# Side-chain swaps in a minibinder against a LacI family regulator

The target, a LacI family transcriptional regulator from Burkholderiales (possibly one domain of it): MSEMFNPPHPGETLREDVLPSLGLQVGEVADQLGVSRVTFSRVLNGRAGISPEMALRLEKWLGEERGGSAAAWLAQQAAYDLWQARKASKGRIARVKRLKTAVNGEGLALTM

The starting binder, 82 residues long: NDDDDDEDDPNETPEERAARKLLKKAHRAVTKALKALRKRRKKVKKLADAGSKAGQKELAFLLRMIARYTRLDNAILHMLNQ

Computed backbone of the complex, before any changes:
């Protein structure tokens, strides 16, 4: 059930879909992106997220017409991070109390 | 631009508001990417059907990306409904 809605790490998209379907090796792609093999390998293996700079490099490399916009890469990263945070913090987040302010329409009195 | 205005649920915390806006922005980006992928798929499919080996290879890539982004968008929409 949760795996059905589990957003993948964006490195998985690169490792499982992009590189194999294009027949490219890690070193070739790192060279084309202008980054070190170590930097790119960490993204592929999920040890590093997609930075804004990496997202821009991927956009230039793949093109928006092939679904490689920087915004799309950053969306993958954001969805993954939020899902992971919710899973890891489920009980603790549930205990966070709602901020009481006049903006929430309640009579929060900040009388002094 | 207009989508970042102050039309928030007054009962949301700032953190809940930020998360909802992040997910809405993500949904828009993924939907736009899907539209681009489907548009390119239509062009590339014609080449693949005509026997282009390069077209067949790119079509396979496009289909994988469409499936991946569809799953992503489903996850985003699921989180927006929580």
């Amino acid at each position: 059930m949760s795996e059905m809605f589990n957003p993948p790490h964006p490195g998985e998209t690169l490792r499982e879909d992009v590189l194999p379907s294009l027949g490219l090796q890690v070193g070739e792609v790192a060279d084309q992106l202008g980054v070190s093999r170590v930097t790119f390998s960490r993204v592929l293996n999920g040890r590093a997220g997609i930075s804004p700079e990496m997202a821009l490099r991927l956009e230039k490399w793949l093109g928006e017409e092939r679904g490689g916009s920087a915004a799309a890469w950053l969306a993958q990263q954001a969805a993954y991070d939020l899902w992971q945070a919710r899973k890891a913090s489920k009980g603790r987040i549930a205990r966070v109390k709602r901020l009481k302010t006049a903006v929430n329409g309640e009579g929060l009195a900040l009388t002094m | 631009n207009d989508d970042d205005d102050d039309e928030d649920d007054p009962n949301e915390t700032p953190e809940e508001r930020a998360a909802r806006k992040l997910l809405k922005k993500a949904h828009r980006a993924v939907t736009k990417a899907l539209k681009a992928l489907r548009k390119r798929r239509k062009k590339v499919k014609k080449l693949a059907d005509a026997g282009s080996k390069a077209g067949q290879k790119e079509l396979a890539f496009l289909l994988r990306m469409i499936a991946r982004y569809t799953r992503l968008d489903n996850a985003i929409l699921h989180m927006l409904n929580q």

The site comprises a loop near the target's N-terminus (Phe5 to Pro8), a helical stretch (Glu12 to Ser21), a second loop (Glu64 to Gly67) and a helical face (Ala71 to Arg86). The binder meets it with two helices.

All structures are models, and every statement about binding is a prediction drawn from them, not a measurement. Each design makes swaps in the reference, the best binder so far, and is compared with it.

## Design 1

Swapping lysine 57 to threonine and phenylalanine 61 to asparagine sharply decreases predicted affinity. In the second helix, Phe61 lies against the target's Val18, Ser21, Leu22, Leu62 and Arg66, whereas Asn61 reaches only Ser21, forming a hydrogen bond. Thr57 loses the lysine's packing and backbone hydrogen bond with target Leu22. Uncovering this largely hydrophobic patch is probably costly, though the swaps cannot be separated.

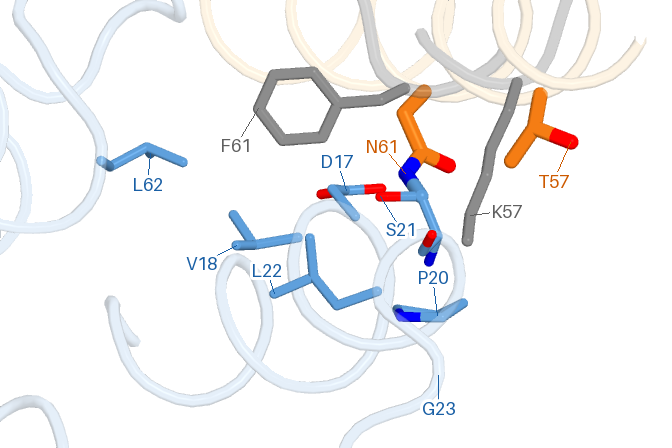
Phenylalanine 61 to asparagine and lysine 57 to threonine, with old side chains gray, new ones orange and target residues, including Val18, Ser21 and Leu22, blue. Here and below, any dashes link polar atoms that lie close in one sampled model; the text goes by what most predictions agree on, which may be fewer bonds.

## Design 2

With alanine 19 to glutamate and threonine 31 to alanine, both in the first helix, predicted affinity increases greatly. Ala19 has no lasting contact, but Glu19 rests on target Leu82 and forms a salt bridge with target Arg86. Position 31 makes no steady contact either way, so the new charge pair is the likelier cause. Both swaps enter the reference.

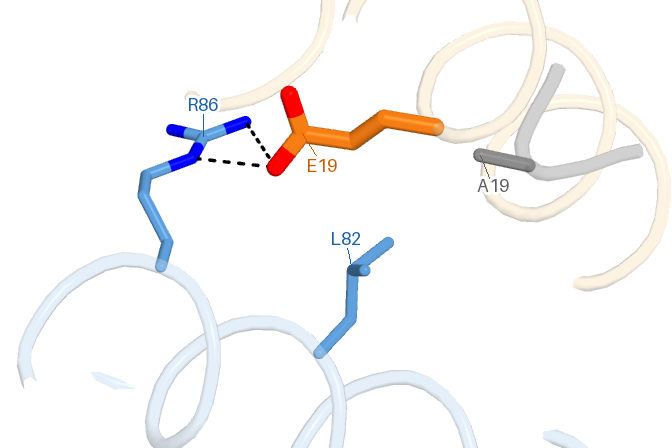
Alanine 19 to glutamate, beside target Leu82 and Arg86.

## Design 3

Phenylalanine 61 to tyrosine increases predicted affinity. The ring stays against the target's Val18, Leu22 and Arg66, gives up Ser21 and Leu62, and gains a hydrogen bond to the Arg66 backbone. Unlike asparagine, tyrosine appears to add a polar anchor while still covering much of the patch. This design becomes the reference.

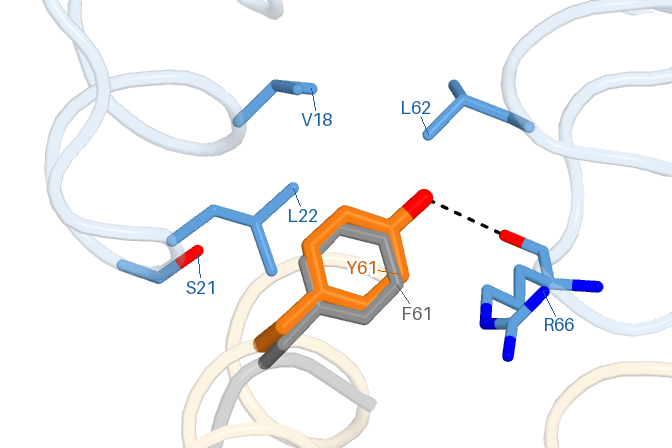
Phenylalanine 61 to tyrosine, among target Val18, Leu22 and Arg66.

## Design 4

Predicted affinity decreases steeply on swapping alanine 33 to arginine and lysine 57 to arginine. The complex cannot be modeled reliably, so the new contacts are unknown. Ala33 grazes the target's Gly67 and Ala72, where arginine may not fit, but disturbing the bond from Lys57 to the target's Leu22 backbone could also matter.

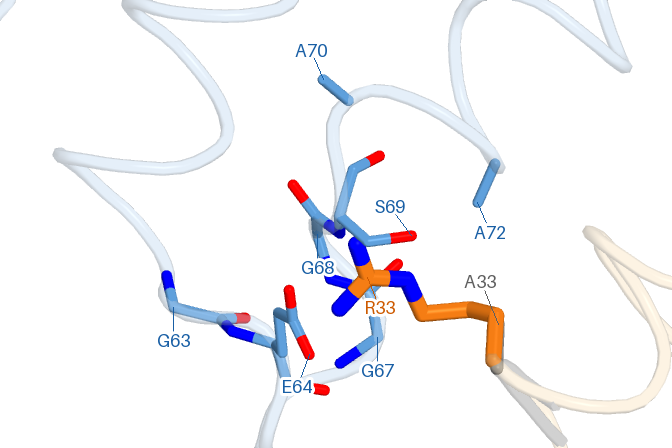
Alanine 33 to arginine, overlaid on the reference pose near target Gly67 and Ala72.

## Design 5

Alanine 48 to valine leaves predicted affinity essentially unchanged. Neither side chain at this first-helix position engages the target, and small contact shifts elsewhere have no evident net effect. The reference keeps alanine.

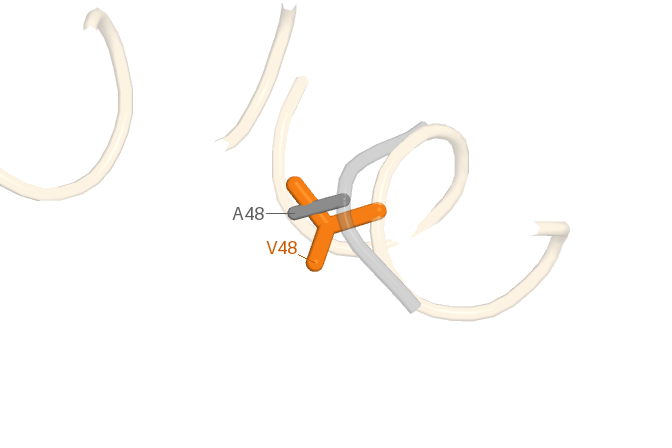
Alanine 48 to valine, with no target residue near enough to draw.

## Design 6

Combining alanine 36 to arginine with alanine 75 to phenylalanine produces a large decrease in predicted affinity. Arg36 gains a salt bridge with target Glu64, which alanine only brushes, and Phe75 adds target Trp83 to the existing Phe5 and Pro7 contacts. However, binder His78 loses target Phe5, and binder Met79 loses target Pro7 and Arg86. The bulky ring may be pushing the end of the second helix away.

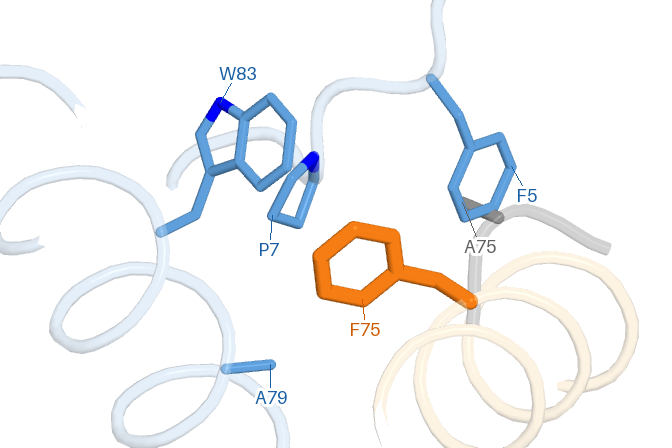
Alanine 75 to phenylalanine, near target Phe5, Pro7 and Trp83.

## Design 7

Predicted affinity decreases with alanine 26 to phenylalanine. Ala26, in the first helix, sits on target Ala75, and the ring extends to target Ala78 and Ala79. Meanwhile binder Tyr69 loses its packing on target Gly67 and all contact with Gln76. An alanine-rich surface lets a helix approach closely, so added bulk plausibly acts as a wedge.

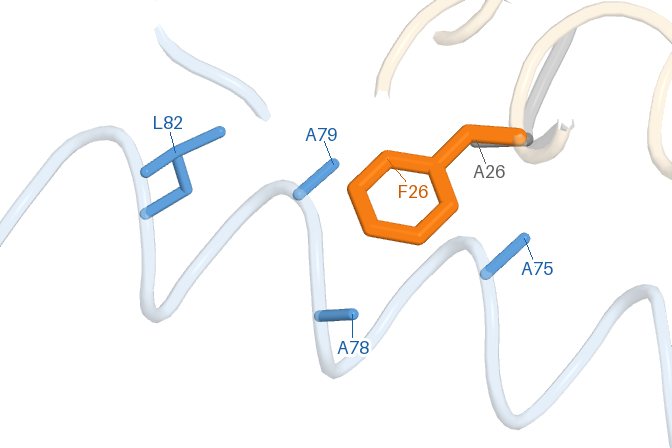
Alanine 26 to phenylalanine, facing target Ala75, Ala78 and Ala79.

## Design 8

When glutamate 58 to lysine accompanies tyrosine 69 to arginine, predicted affinity decreases markedly. The charge reversal at 58 removes a salt bridge with target Arg66. Arg69 retains the hydrogen bonds to the target's Gly67 backbone and Gln76, but not the ring's packing on Gly67, Ala72 and Gln76. Either loss in the second helix could be responsible.

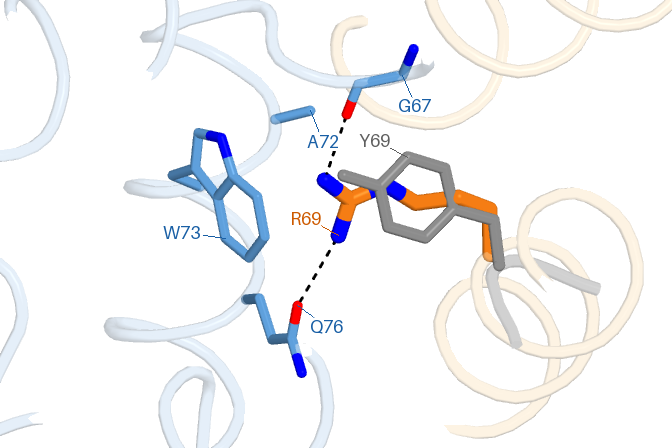
Tyrosine 69 to arginine, near target Gly67, Ala72 and Gln76.

## Design 9

Leucine 37 to glutamate and arginine 68 to threonine together cause a severe decrease in predicted affinity. No trustworthy binding arrangement emerges. In the reference, Leu37 lies on the target's Arg66 and Gly67, while Arg68 forms salt bridges with its Glu12, Glu16 and Asp17. A short, neutral threonine cannot supply that charge, and glutamate is a poor substitute for nonpolar packing, so both may contribute.

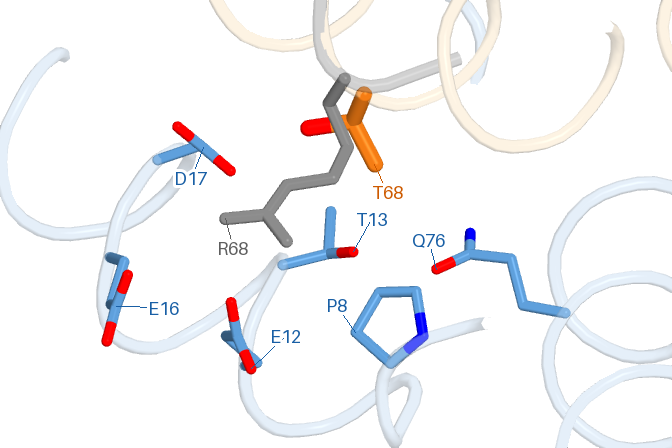
Arginine 68 to threonine, overlaid on the reference pose near target Glu12, Glu16 and Asp17.

## Design 10

Swapping glutamate 19 to aspartate and alanine 75 to valine decreases predicted affinity. Both positions keep their target partners: Leu82 and Arg86 for Asp19, Phe5 and Pro7 for Val75. Elsewhere, binder Tyr69 no longer rests on target Gln76, nor binder Met79 on target Arg86. The contacts give no clear explanation, although both new residues favor helices less than the old ones.

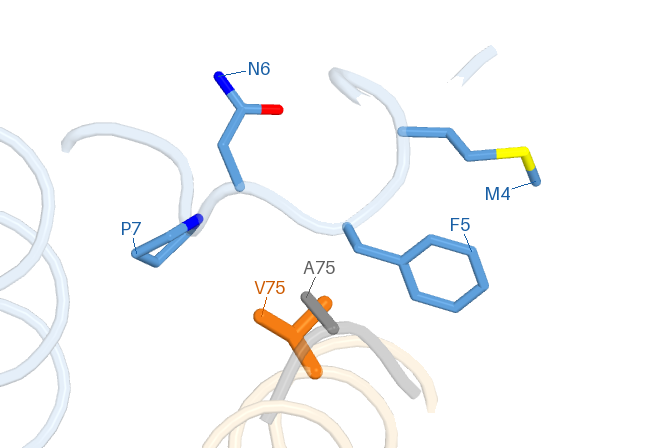
Alanine 75 to valine, beside target Phe5 and Pro7.

## Design 11

Tyrosine 69 to phenylalanine strongly decreases predicted affinity. The ring still touches the target's Gly67 and Ala72, but the hydrogen bonds to the Gly67 backbone and Gln76 vanish, as does packing on Gln76. Because only the hydroxyl is removed, this group appears central to seating the second helix.

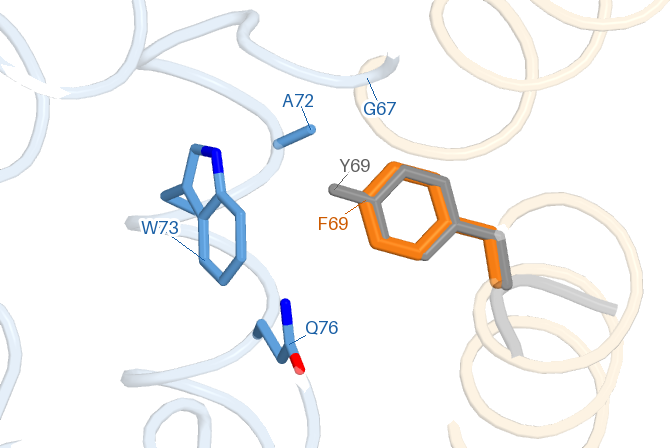
Tyrosine 69 to phenylalanine, near target Gly67, Ala72 and Gln76.

## Design 12

Predicted affinity increases with valine 30 to methionine and arginine 40 to glutamine. Val30 scarcely reaches target Ala75, whereas the longer, flexible methionine settles on both Ala72 and Ala75. Gln40 keeps the contact with target Glu65 and removes a positive charge close to target Arg66. Better filling, less repulsion or both may outweigh the packing that binder Lys57 and Tyr61 lose on target Leu22. Both swaps join the reference.

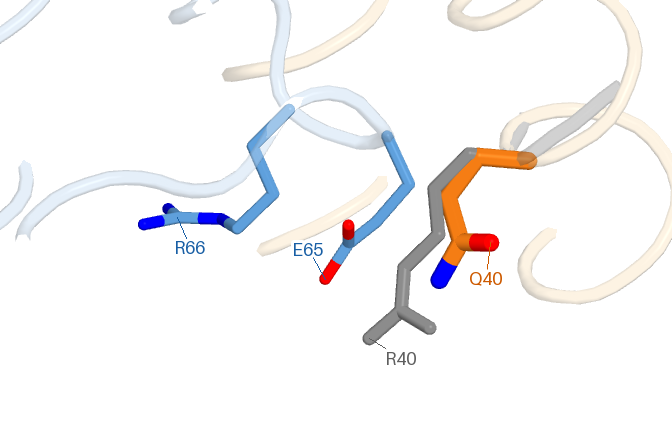
Arginine 40 to glutamine, next to target Glu65 and Arg66.

## Design 13

Histidine 78 to threonine makes little difference to predicted affinity. Threonine loses the histidine's contact with target Phe5, suggesting that this contact near the end of the second helix contributes little. Histidine stays.

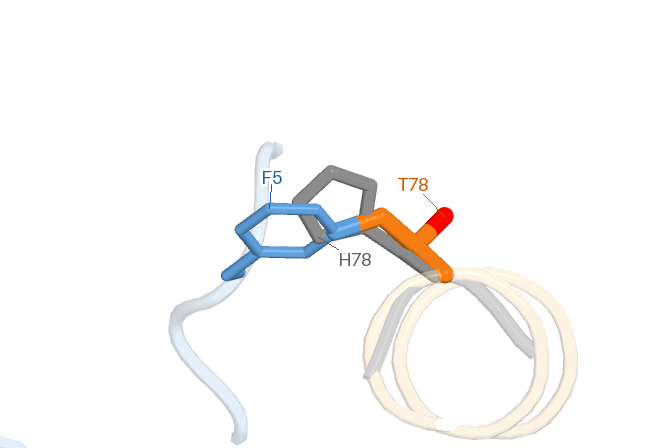
Histidine 78 to threonine, near target Phe5.

## Design 14

After alanine 36 to arginine and methionine 79 to leucine, predicted affinity holds about steady. Arg36 again pairs with target Glu64. Leu79 keeps the target's Pro7 and Trp83 but loses Leu82 and Arg86. Gain and loss may cancel, or both may be minor. Tolerance of Arg36 here points toward Phe75 as the problem in design 6, without proving it. Neither swap is kept.

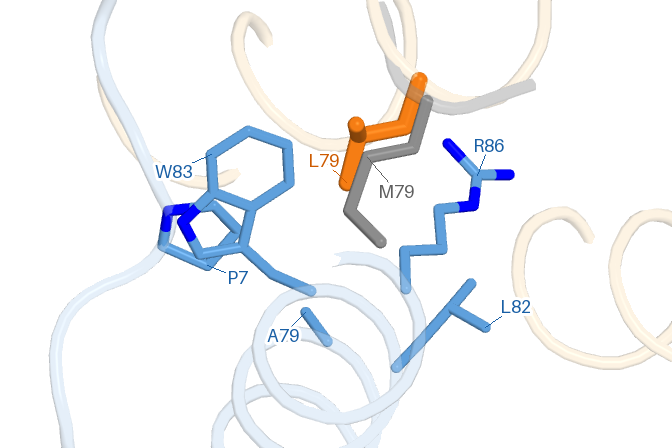
Methionine 79 to leucine, among target Pro7, Leu82, Trp83 and Arg86.

## Design 15

Glutamate 19 to valine with alanine 26 to tyrosine decreases predicted affinity substantially. Val19 touches the target's Leu82 and Arg86 but cannot form the salt bridge. Tyr26 spreads over target Ala75, Ala78 and Ala79, as phenylalanine does, and binder Met79 loses target Leu82 and Arg86. Lost charge pairing and crowding probably combine.

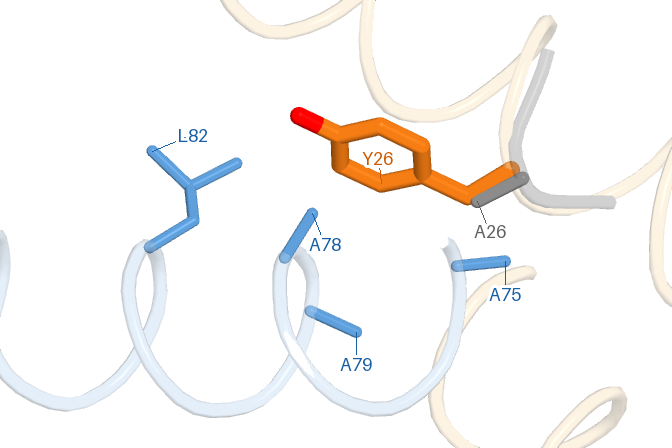
Alanine 26 to tyrosine, facing target Ala75, Ala78 and Ala79.

## Design 16

Predicted affinity is much the same with leucine 22 to alanine and glutamine 40 to serine. Ala22 almost loses touch with target Leu82, while Ser40 trades packing on target Glu65 for a hydrogen bond to its backbone. Both positions seem tolerant, unless the effects offset each other. The reference is retained.

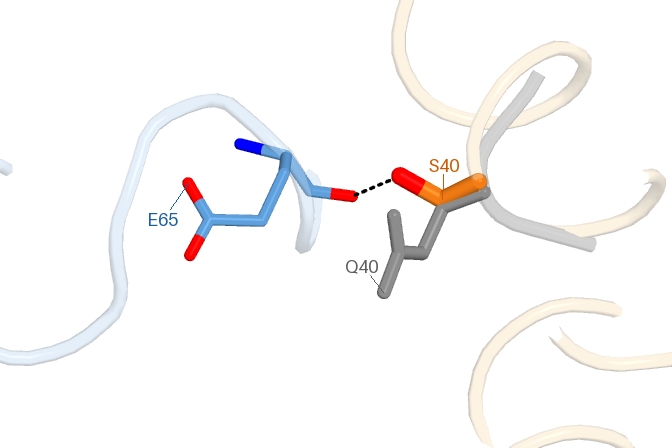
Glutamine 40 to serine, beside target Glu65.

## The resulting binder

Design 12 is the best overall, with a confidently modeled interface and predicted affinity far above that of the start. It carries Glu19, Met30, Ala31, Gln40 and Tyr61.

Its sequence: NDDDDDEDDPNETPEERAERKLLKKAHRAMAKALKALRKQRKKVKKLADAGSKAGQKELAYLLRMIARYTRLDNAILHMLNQ

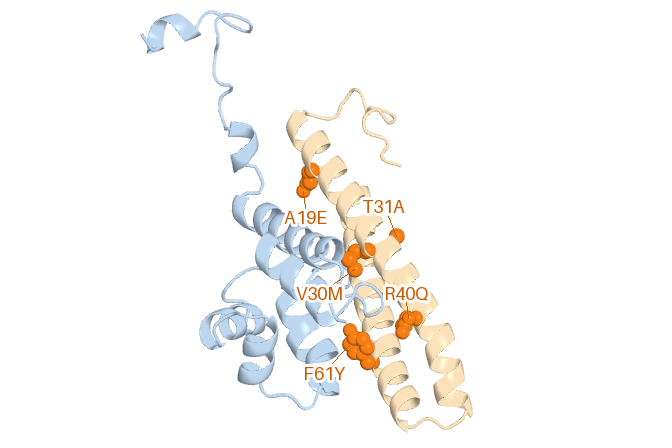
The whole final complex, with the target pale blue, the binder pale orange and side chains that differ from the start as orange spheres.

## What the predictions favor

On the binder's second helix, the predictions favor tyrosine at 61 and 69, combining ring packing with hydrogen bonds to the target's Arg66–Gly67 backbone and, from 69, to Gln76. These preferences rest on single swaps.

Paired swaps, which are less conclusive, favor complementary charge: binder Glu19 against target Arg86, binder Glu58 against target Arg66, and binder Arg68 against the target's Glu12, Glu16 and Asp17. They also favor nonpolar side chains at binder positions 30 (methionine) and 37 (leucine), and a neutral polar one at 40.

Binder positions 22, 36, 48, 78 and 79 appear to allow some variation. The changes to avoid are removing the Tyr69 hydroxyl, placing an aromatic ring at 26 and, less certainly, enlarging the binder's Ala33 or Ala75 or replacing its ring at 61 with a small polar group. Where the surfaces already meet closely, the predictions favor alanine over side chains that touch more of the target.